# Nanobody recognition of a Clostridium guanylate cyclase domain-containing protein

The target was a guanylate cyclase domain-containing protein from Clostridium.

Target sequence: MKNYTALIIDLKRSRSYSVEDRNSIQNFIITVIEELNEVFSGSLAKNVEFSGGDEVQGLFLTPEAAYLYFRMFCMLIFPVEIRAGIGVGEWL

Starting nanobody binder, numbered sequentially along the chain: DVQLVESGGGVVQPGGSLRLSCVASGYTIDFPFMGWYRQAPGKEREKVAHILSDDFADYADSAKGRFTISRDESKNTVYLQMNSLRPEDTAAYYCRATDLYRRRRYWGQGTLVTVSS

This is the structural model for those sequences.
């Protein structure tokens, strides 16, 4: 039985951007996610990816890895505002 | 422009150790992500390790427990201590530095590691 750390990020910035700007921001965030997934590949149980709308999710082997990923993600996407939760649970 | 120069490769017997070094020059010395990759003949280049902070490193499964990545105090030199080397570790080893803010990746020219009896 193994516990993983979930990271869930909500990118609540859609209200003030045009459609073209939102698409550009999403494409940029996708490239940031892809790079971070490579860098953290030994610490991910499930790659971070969009789960729908403005939400991204991933599973980490440790809380430390999830926290560091989150810090790097926030720094790289600045000034896009986000909300995030980190939790420990069983992976089935 | 940023230049990365690897050193420390060579020929070693199975079970032996090598320490690789990568010196970064020509640009800002604060790369948040530096790491090592390797490529064996006929295979794709693969991650070995990244150092993300002084207290956090991320390793490929093949490297865990045997290799240690570290960085000197100046932050412009990264090391890979390779212990308990096996023939399957034979490859060209490449240093990588990533400037995520500018979205640029930098590679060294590589240093050859050969593990054979």
């Amino acid at each position: 039985m193994k516990n993983y750390t979930a990271l869930i990020i909500d990118l609540k910035r859609s209200r003030s951007y045009s459609v073209e700007d939102r698409n550009s921001i999403q494409n940029f965030i996708i490239t940031v996610i892809e790079e971070l997934n490579e860098v953290f590949s030994g610490s991910l149980a499930k790659n971070v990816e969009f789960s729908g709308g403005d939400e991204v999710q991933g599973l980490f082997l440790t809380p430390e890895a999830a926290y560091l990923y989150f810090r790097m993600f926030c720094m790289l996407i600045f000034p896009v505002e986000i909300r995030a939760g980190i939790g420990v649970g069983e992976w089935l | 422009d940023v230049q990365l120069v690897e050193s420390g490769g060579g020929v070693v017997q199975p079970g032996g150790s090598l320490r690789l070094s990568c010196v970064a020059s020509g640009y800002t010395i604060d790369f948040p992500f530096m790491g090592w990759y390797r490529q064996a003949p006929g295979k794709e280049r693969e991650k070995v390790a990244h150092i993300l902070s002084d207290d956090f490193a991320d390793y490929a499964d093949s490297a865990k427990g045997r290799f240690t990545i570290s960085r000197d105090e100046s932050k412009n030199t990264v090391y890979l201590q390779m212990n308990s080397l096996r023939p399957e570790d034979t490859a060209a080893y490449y240093c990588r530095a990533t400037d995520l803010y500018r979205r640029r990746r930098y590679w060294g020219q590589g240093t050859l590691v050969t593990v054979s009896s």

All structures and binding outcomes described here were computer predictions, not measurements.

## 1. L100T and Y101R

The first variant combined L100T and Y101R in the binder's CDR3 loop and was predicted to be harmless. L100 had rested against target E35 and L76, whereas the shorter threonine reached only L76. Y101 had grazed target L76, and arginine found no steady partner. Binder framework residue Y37 gained contact with target E38. With no net advantage, the starting design was kept.

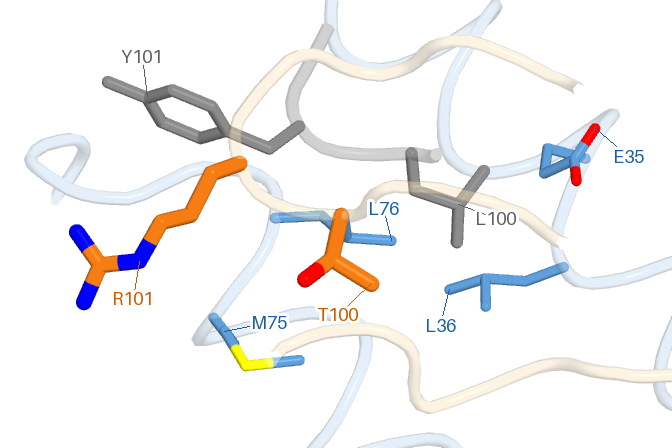
L100T and Y101R near target E35, M75 and L76, with old side chains gray, new ones orange and target residues blue. Only one of the repeated predictions is pictured each time, with dashes for its possible hydrogen bonds; the description keeps to bonds found in a majority of the models.

## 2. T98K

The CDR3 change T98K was predicted to be harmful. Threonine had lain against target E35, and with lysine the binder could not be placed reliably. A positive charge might seem suited to a glutamate neighbour, but the site probably lacked room for so long a side chain. T98 stayed.

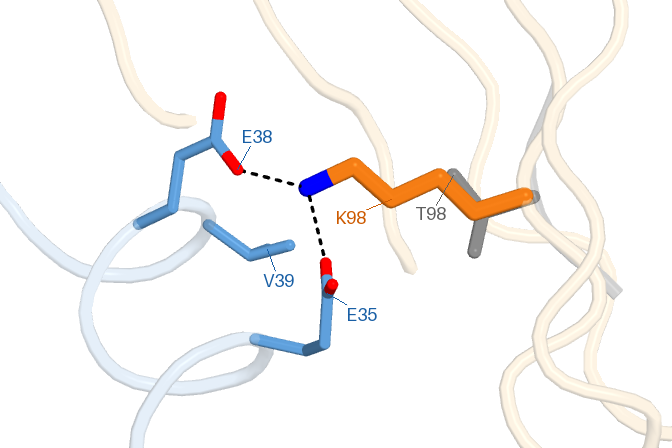
T98K beside target E35, E38 and V39.

## 3. L52F and L100I

Together, L52F in CDR2 and L100I in CDR3 were predicted to be harmless. Position 52 left target V39 and F40 for M72, while position 100 kept target E35 and exchanged L76 for T31 and V32. Other binder residues both gained and lost partners. One set of largely nonpolar contacts seemed to replace another of similar worth, and neither change was retained.

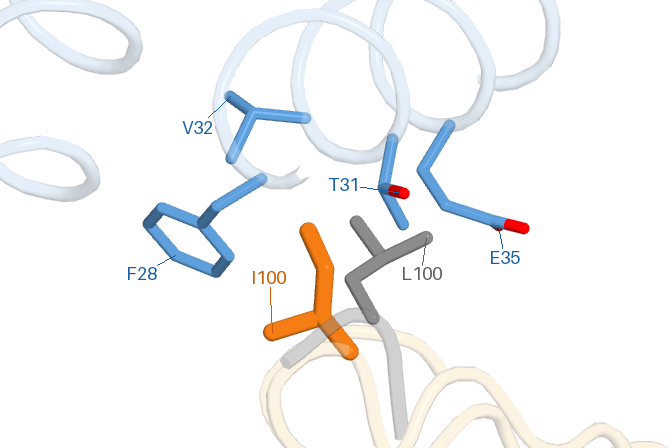
L100I near target F28, T31, V32 and E35, with the old binder laid onto the new pose.

## 4. R96S and R105Q

Replacing two CDR3 arginines, through R96S and R105Q, was predicted to be harmless. Both had formed salt bridges with target E35 and E38, and neither replacement made a lasting contact. The bridges apparently added little in this design, perhaps because charged groups near a surface give up favourable interactions with water in order to pair. The arginines remained, since removing them brought no gain.

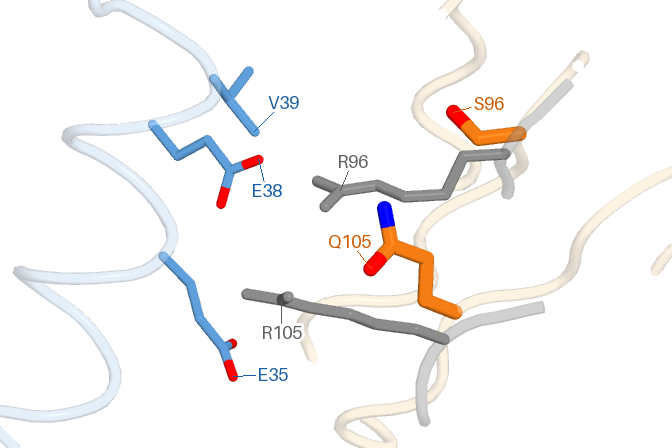
R96S and R105Q with target E35, E38 and V39.

## 5. D55E and R104K

A variant carrying D55E in CDR2 and R104K in CDR3 was predicted to be neutral. Neither original residue had steadily engaged the target. The longer E55 just brushed target M72 and M75, and K104 stayed free. Although the binder shifted, these charge-preserving changes seemed too peripheral to matter, and they were set aside.

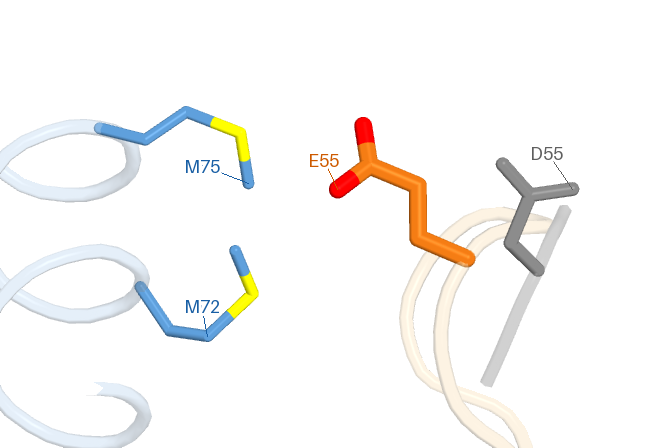
D55E near target M72 and M75, with the old binder superimposed on the new pose.

## 6. L52F and F56I

The CDR2 pair L52F and F56I was predicted to be very harmful. L52 had contacted target V39 and F40, and F56 had covered target F40, A65 and L68, but the variant had no dependable pose. Because L52F was tolerated in variant 3, suspicion fell on F56I or on the combination. Isoleucine branches close to the backbone and may have fitted this hydrophobic patch poorly beside an enlarged residue 52. Both changes were dropped.

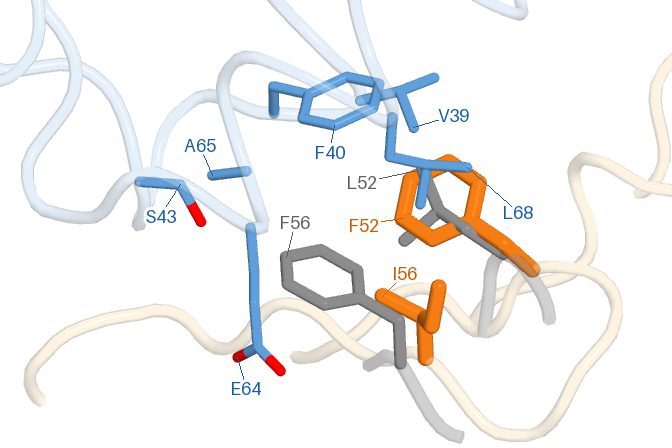
L52F and F56I laid onto the earlier design's pose, near target V39, F40, A65 and L68.

## 7. Y101R and R103G

In CDR3, Y101R with R103G was predicted to be helpful. Where tyrosine had only skimmed target L76, R101 formed a hydrogen bond to the backbone of target M75. Arginine is well suited to reaching the carbonyl oxygens exposed near a helix end. Glycine gave up the contact between R103 and target F28.

R101 had found no partner in variant 1, so the flexible glycine may have helped to position it, although the two contributions were not separated. This became the best design so far.

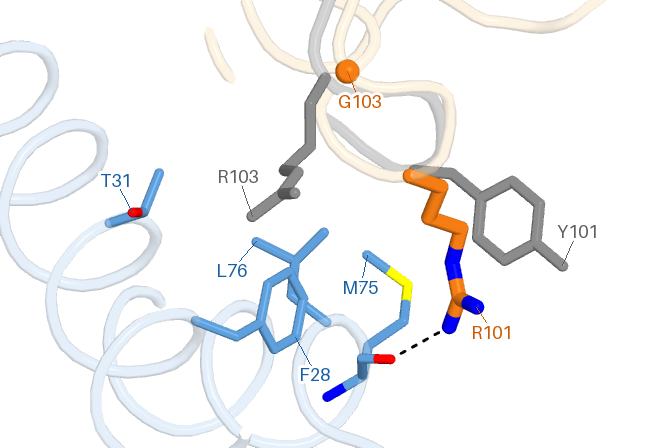
Y101R and R103G with target F28, T31, M75 and L76.

## 8. D58L and R105H

Combining D58L in CDR2 with R105H in CDR3 was predicted to be strongly harmful. D58 had touched target F40 and hydrogen-bonded to the backbone of G42 and to both backbone and side chain of S43. R105 had paired with target E35. The variant could not be positioned with confidence. Leucine's side chain cannot form hydrogen bonds, and histidine is shorter than arginine and usually uncharged, so either might have been responsible. Neither was kept.

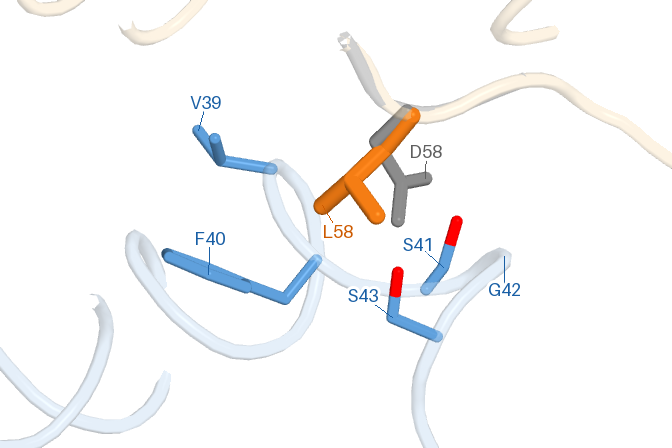
D58L laid onto the earlier design's pose, beside target V39 through S43.

## 9. D58N and L100T

The changes D58N in CDR2 and L100T in CDR3 were jointly predicted to be helpful. The binder settled into a shifted pose. Residue 58 left target F40, G42 and S43 to lie against V39 and hydrogen-bond to its backbone. Residue 100 moved from target E35 and L76 to F28, T31 and V32, and binder P32 gained contact with target L76.

Unlike aspartate, asparagine can donate a side-chain hydrogen bond, which may have favoured the new arrangement. Neither change was tested alone, and both entered the best design so far.

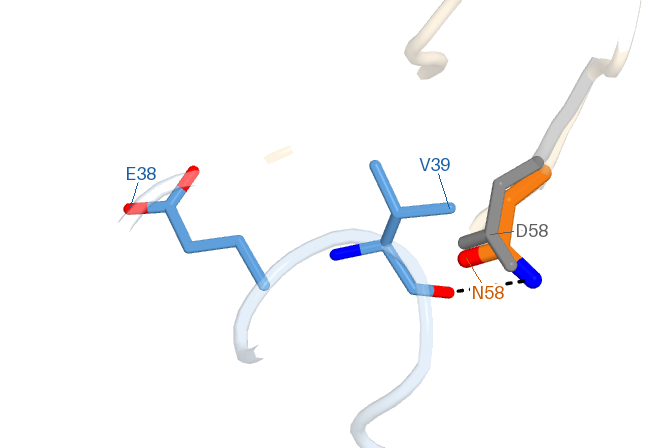
D58N near target E38 and V39, with the old binder laid onto the new pose.

## 10. S53Y

On its own, the CDR2 change S53Y was predicted to be helpful. Serine had made no steady contact, whereas tyrosine reached target M75 and L76. Binder L52 also gained target L76, and H50 formed a hydrogen bond with target E35, although binder F56 and N58 lost some contacts. Covering a nonpolar helix surface with an aromatic ring probably outweighed those losses. Y53 was carried forward.

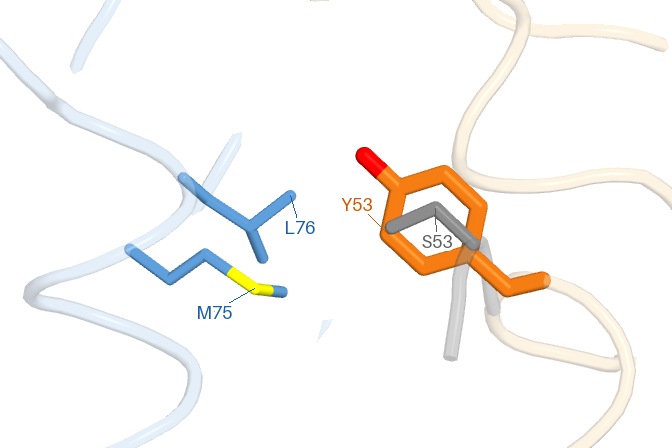
S53Y beside target M75 and L76.

## 11. F33N and T98Y

A variant with F33N in CDR1 and T98Y in CDR3 was predicted to be severely harmful. F33 had spanned target E35, L36, V39 and L76, and T98 had both touched and hydrogen-bonded to E35. No reliable pose remained. Asparagine probably removed a central hydrophobic anchor, and tyrosine may have crowded position 98, as suspected for lysine. The damage could not be apportioned, and both changes were discarded.

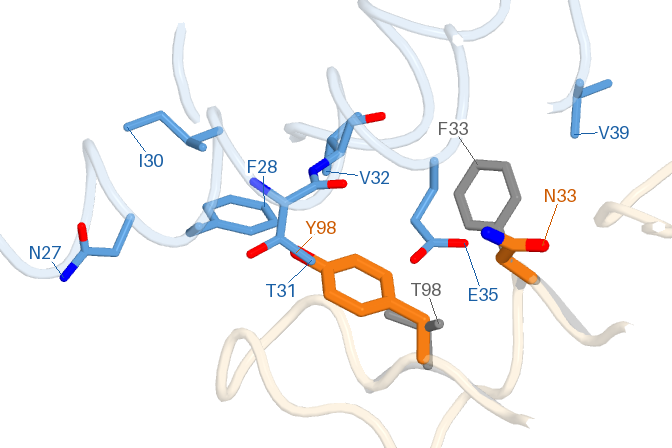
F33N and T98Y laid onto the earlier design's pose, near target F28, T31, V32, E35 and V39.

## 12. G103Y

The CDR3 change G103Y was predicted to be harmless. Glycine had scarcely met target T31, while tyrosine lay across N27, F28 and T31. The broader contact brought no computed advantage, perhaps because it was offset by reduced freedom of the loop backbone. The best design so far kept glycine.

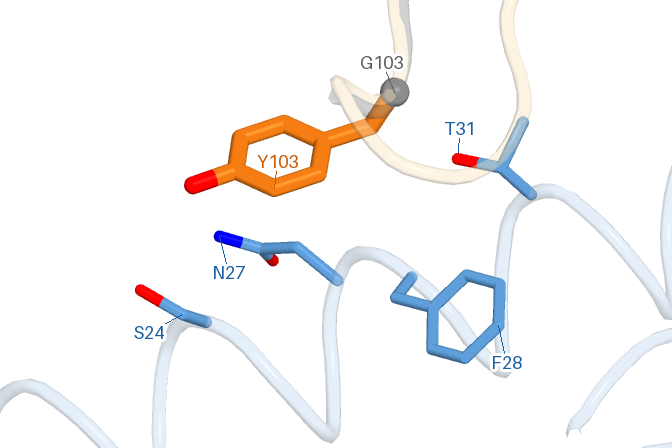
G103Y with target S24, N27, F28 and T31.

## 13. N58P

Introducing N58P in CDR2 was predicted to be harmful. Proline preserved contact with target V39 but lost the hydrogen bond that asparagine had by then formed with target S41. Binder H50 also lost its hydrogen bonds to target E35 and E38. Proline has no polar side chain and restricts the backbone, and either property could have mattered. N58 was retained.

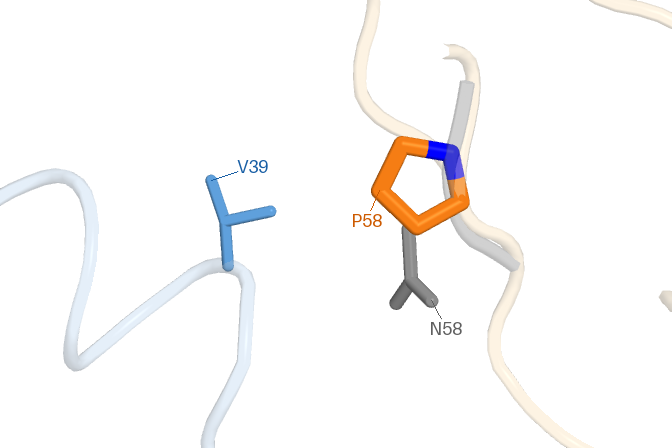
N58P beside target V39, with the old binder superimposed on the new pose.

## 14. N58D and R101Y

Restoring two starting residues, through N58D in CDR2 and R101Y in CDR3, was predicted to be very harmful. D58 still touched target V39, and Y101 still touched target F28. However, the hydrogen bond from residue 58 to target S41 disappeared, as did those from R101 to the backbone of target L76 and F78 and from binder H50 to target E38. Since the packing survived, the lost polar contacts offered the likeliest explanation. Both reversions were rejected.

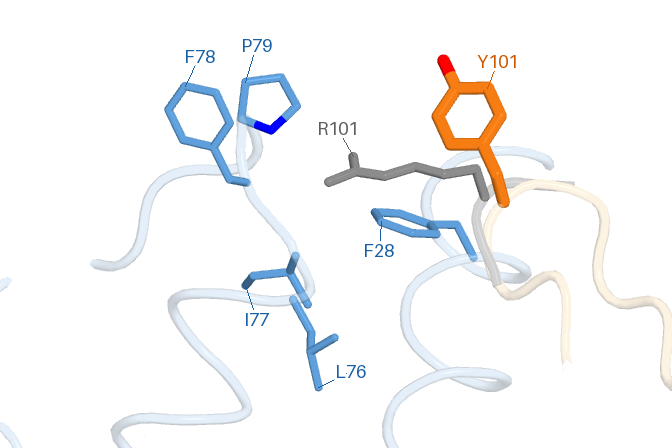
R101Y near target F28, L76, I77, F78 and P79.

## 15. Y53P and R101K

The pairing of Y53P in CDR2 with R101K in CDR3 was predicted to be harmful. Proline kept target L76 but no longer reached M75. Lysine stayed against target F28 without arginine's hydrogen bonds to the L76 and F78 backbone, suggesting that charge alone could not replace the branched guanidinium group. Binder H50 also lost its hydrogen bonds. Either change could have caused the decline, and neither went forward.

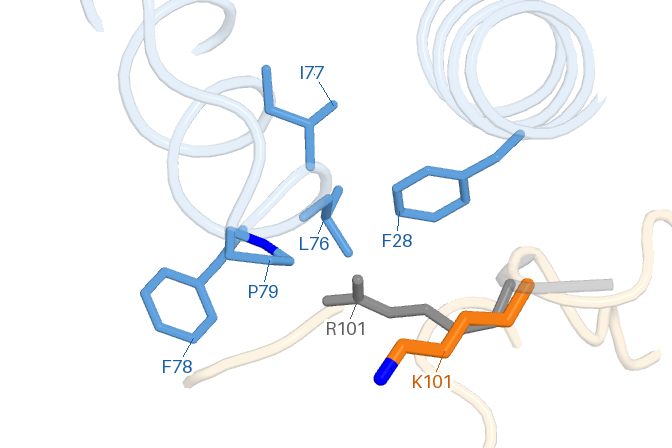
R101K near target F28, L76, I77, F78 and P79.

## 16. H50L and F56L

Two CDR2 changes, H50L and F56L, were together predicted to be helpful. L50 gave up histidine's hydrogen bonds to target E35 and E38 but remained against E38 and V39. L56 reached target L68 as well as M72, which had been phenylalanine's remaining partner. Binder N58 regained its hydrogen bond to the backbone of target V39.

Leucine may have matched these helical surfaces more closely, though neither change could take sole credit. The H50 hydrogen bonds appeared dispensable, which argued against blaming earlier declines on their loss alone. This became the best design so far.

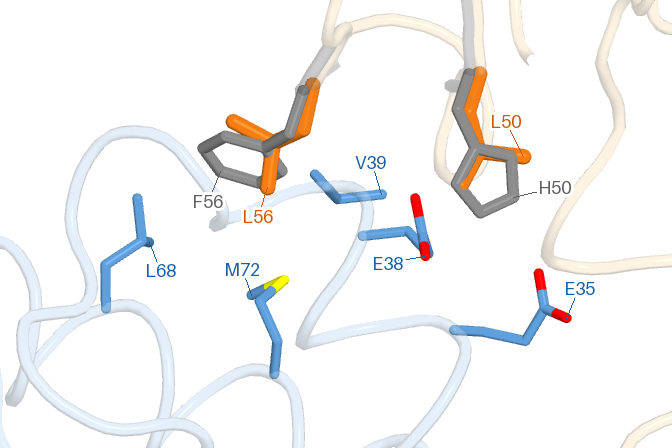
H50L and F56L with target E35, E38, V39, L68 and M72.

## 17. P32M

In CDR1, P32M was predicted to be strongly harmful. Methionine touched target L76 as proline had, but binder Y53 lost its own contact with L76. That modest difference did not explain so large a decline. Proline may have held the loop in shape, or methionine may have crowded its neighbours. P32 stayed.

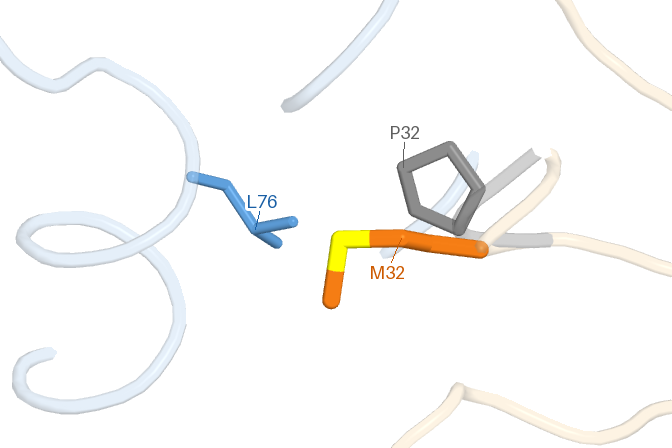
P32M beside target L76.

## What this target wants from a binder

The best design overall was variant 16, which carried H50L, S53Y, F56L, D58N, L100T, Y101R and R103G. It was predicted to bind far better than the starting nanobody, with a confidently modelled interface.

Final sequence: DVQLVESGGGVVQPGGSLRLSCVASGYTIDFPFMGWYRQAPGKEREKVALILYDDLANYADSAKGRFTISRDESKNTVYLQMNSLRPEDTAAYYCRATDTRRGRRYWGQGTLVTVSS

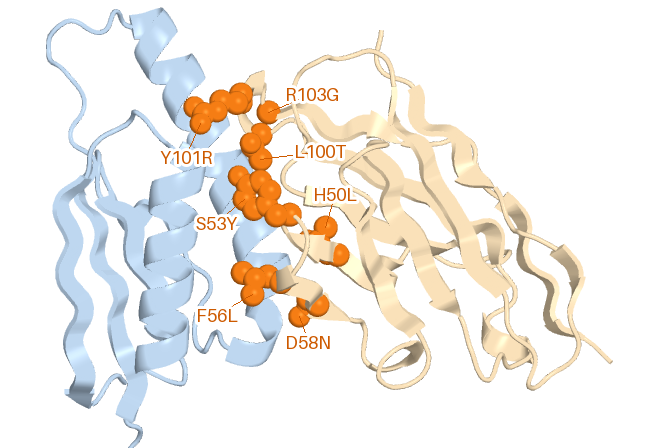
The final complex, with the target pale blue, the binder pale orange and side chains that differ from the start as orange spheres.

The predictions favoured hydrophobic cover over the target's helices. Binder F33 spanned target L36, V39 and L76, with proline at 32 and an aromatic ring at 53 also meeting L76. Leucines at binder positions 50, 52 and 56 extended the cover across target V39, L68 and M72.

Around this core, they favoured well-placed hydrogen bonds: asparagine at binder position 58 for target S41 and the V39 backbone, and arginine at 101 for the backbone of target L76 and F78. Compact threonines suited binder positions 98 and 100. Salt bridges from binder R96 and R105 were dispensable in the starting design, and added bulk at 103 brought nothing.

The predictions disfavoured methionine at binder position 32, proline at 58 and a long side chain at 98. On the less direct evidence of paired changes, they also argued against a small polar residue at 33, proline at 53, isoleucine at 56, leucine or a return to aspartate at 58, and replacing R101, even with a residue of the same charge.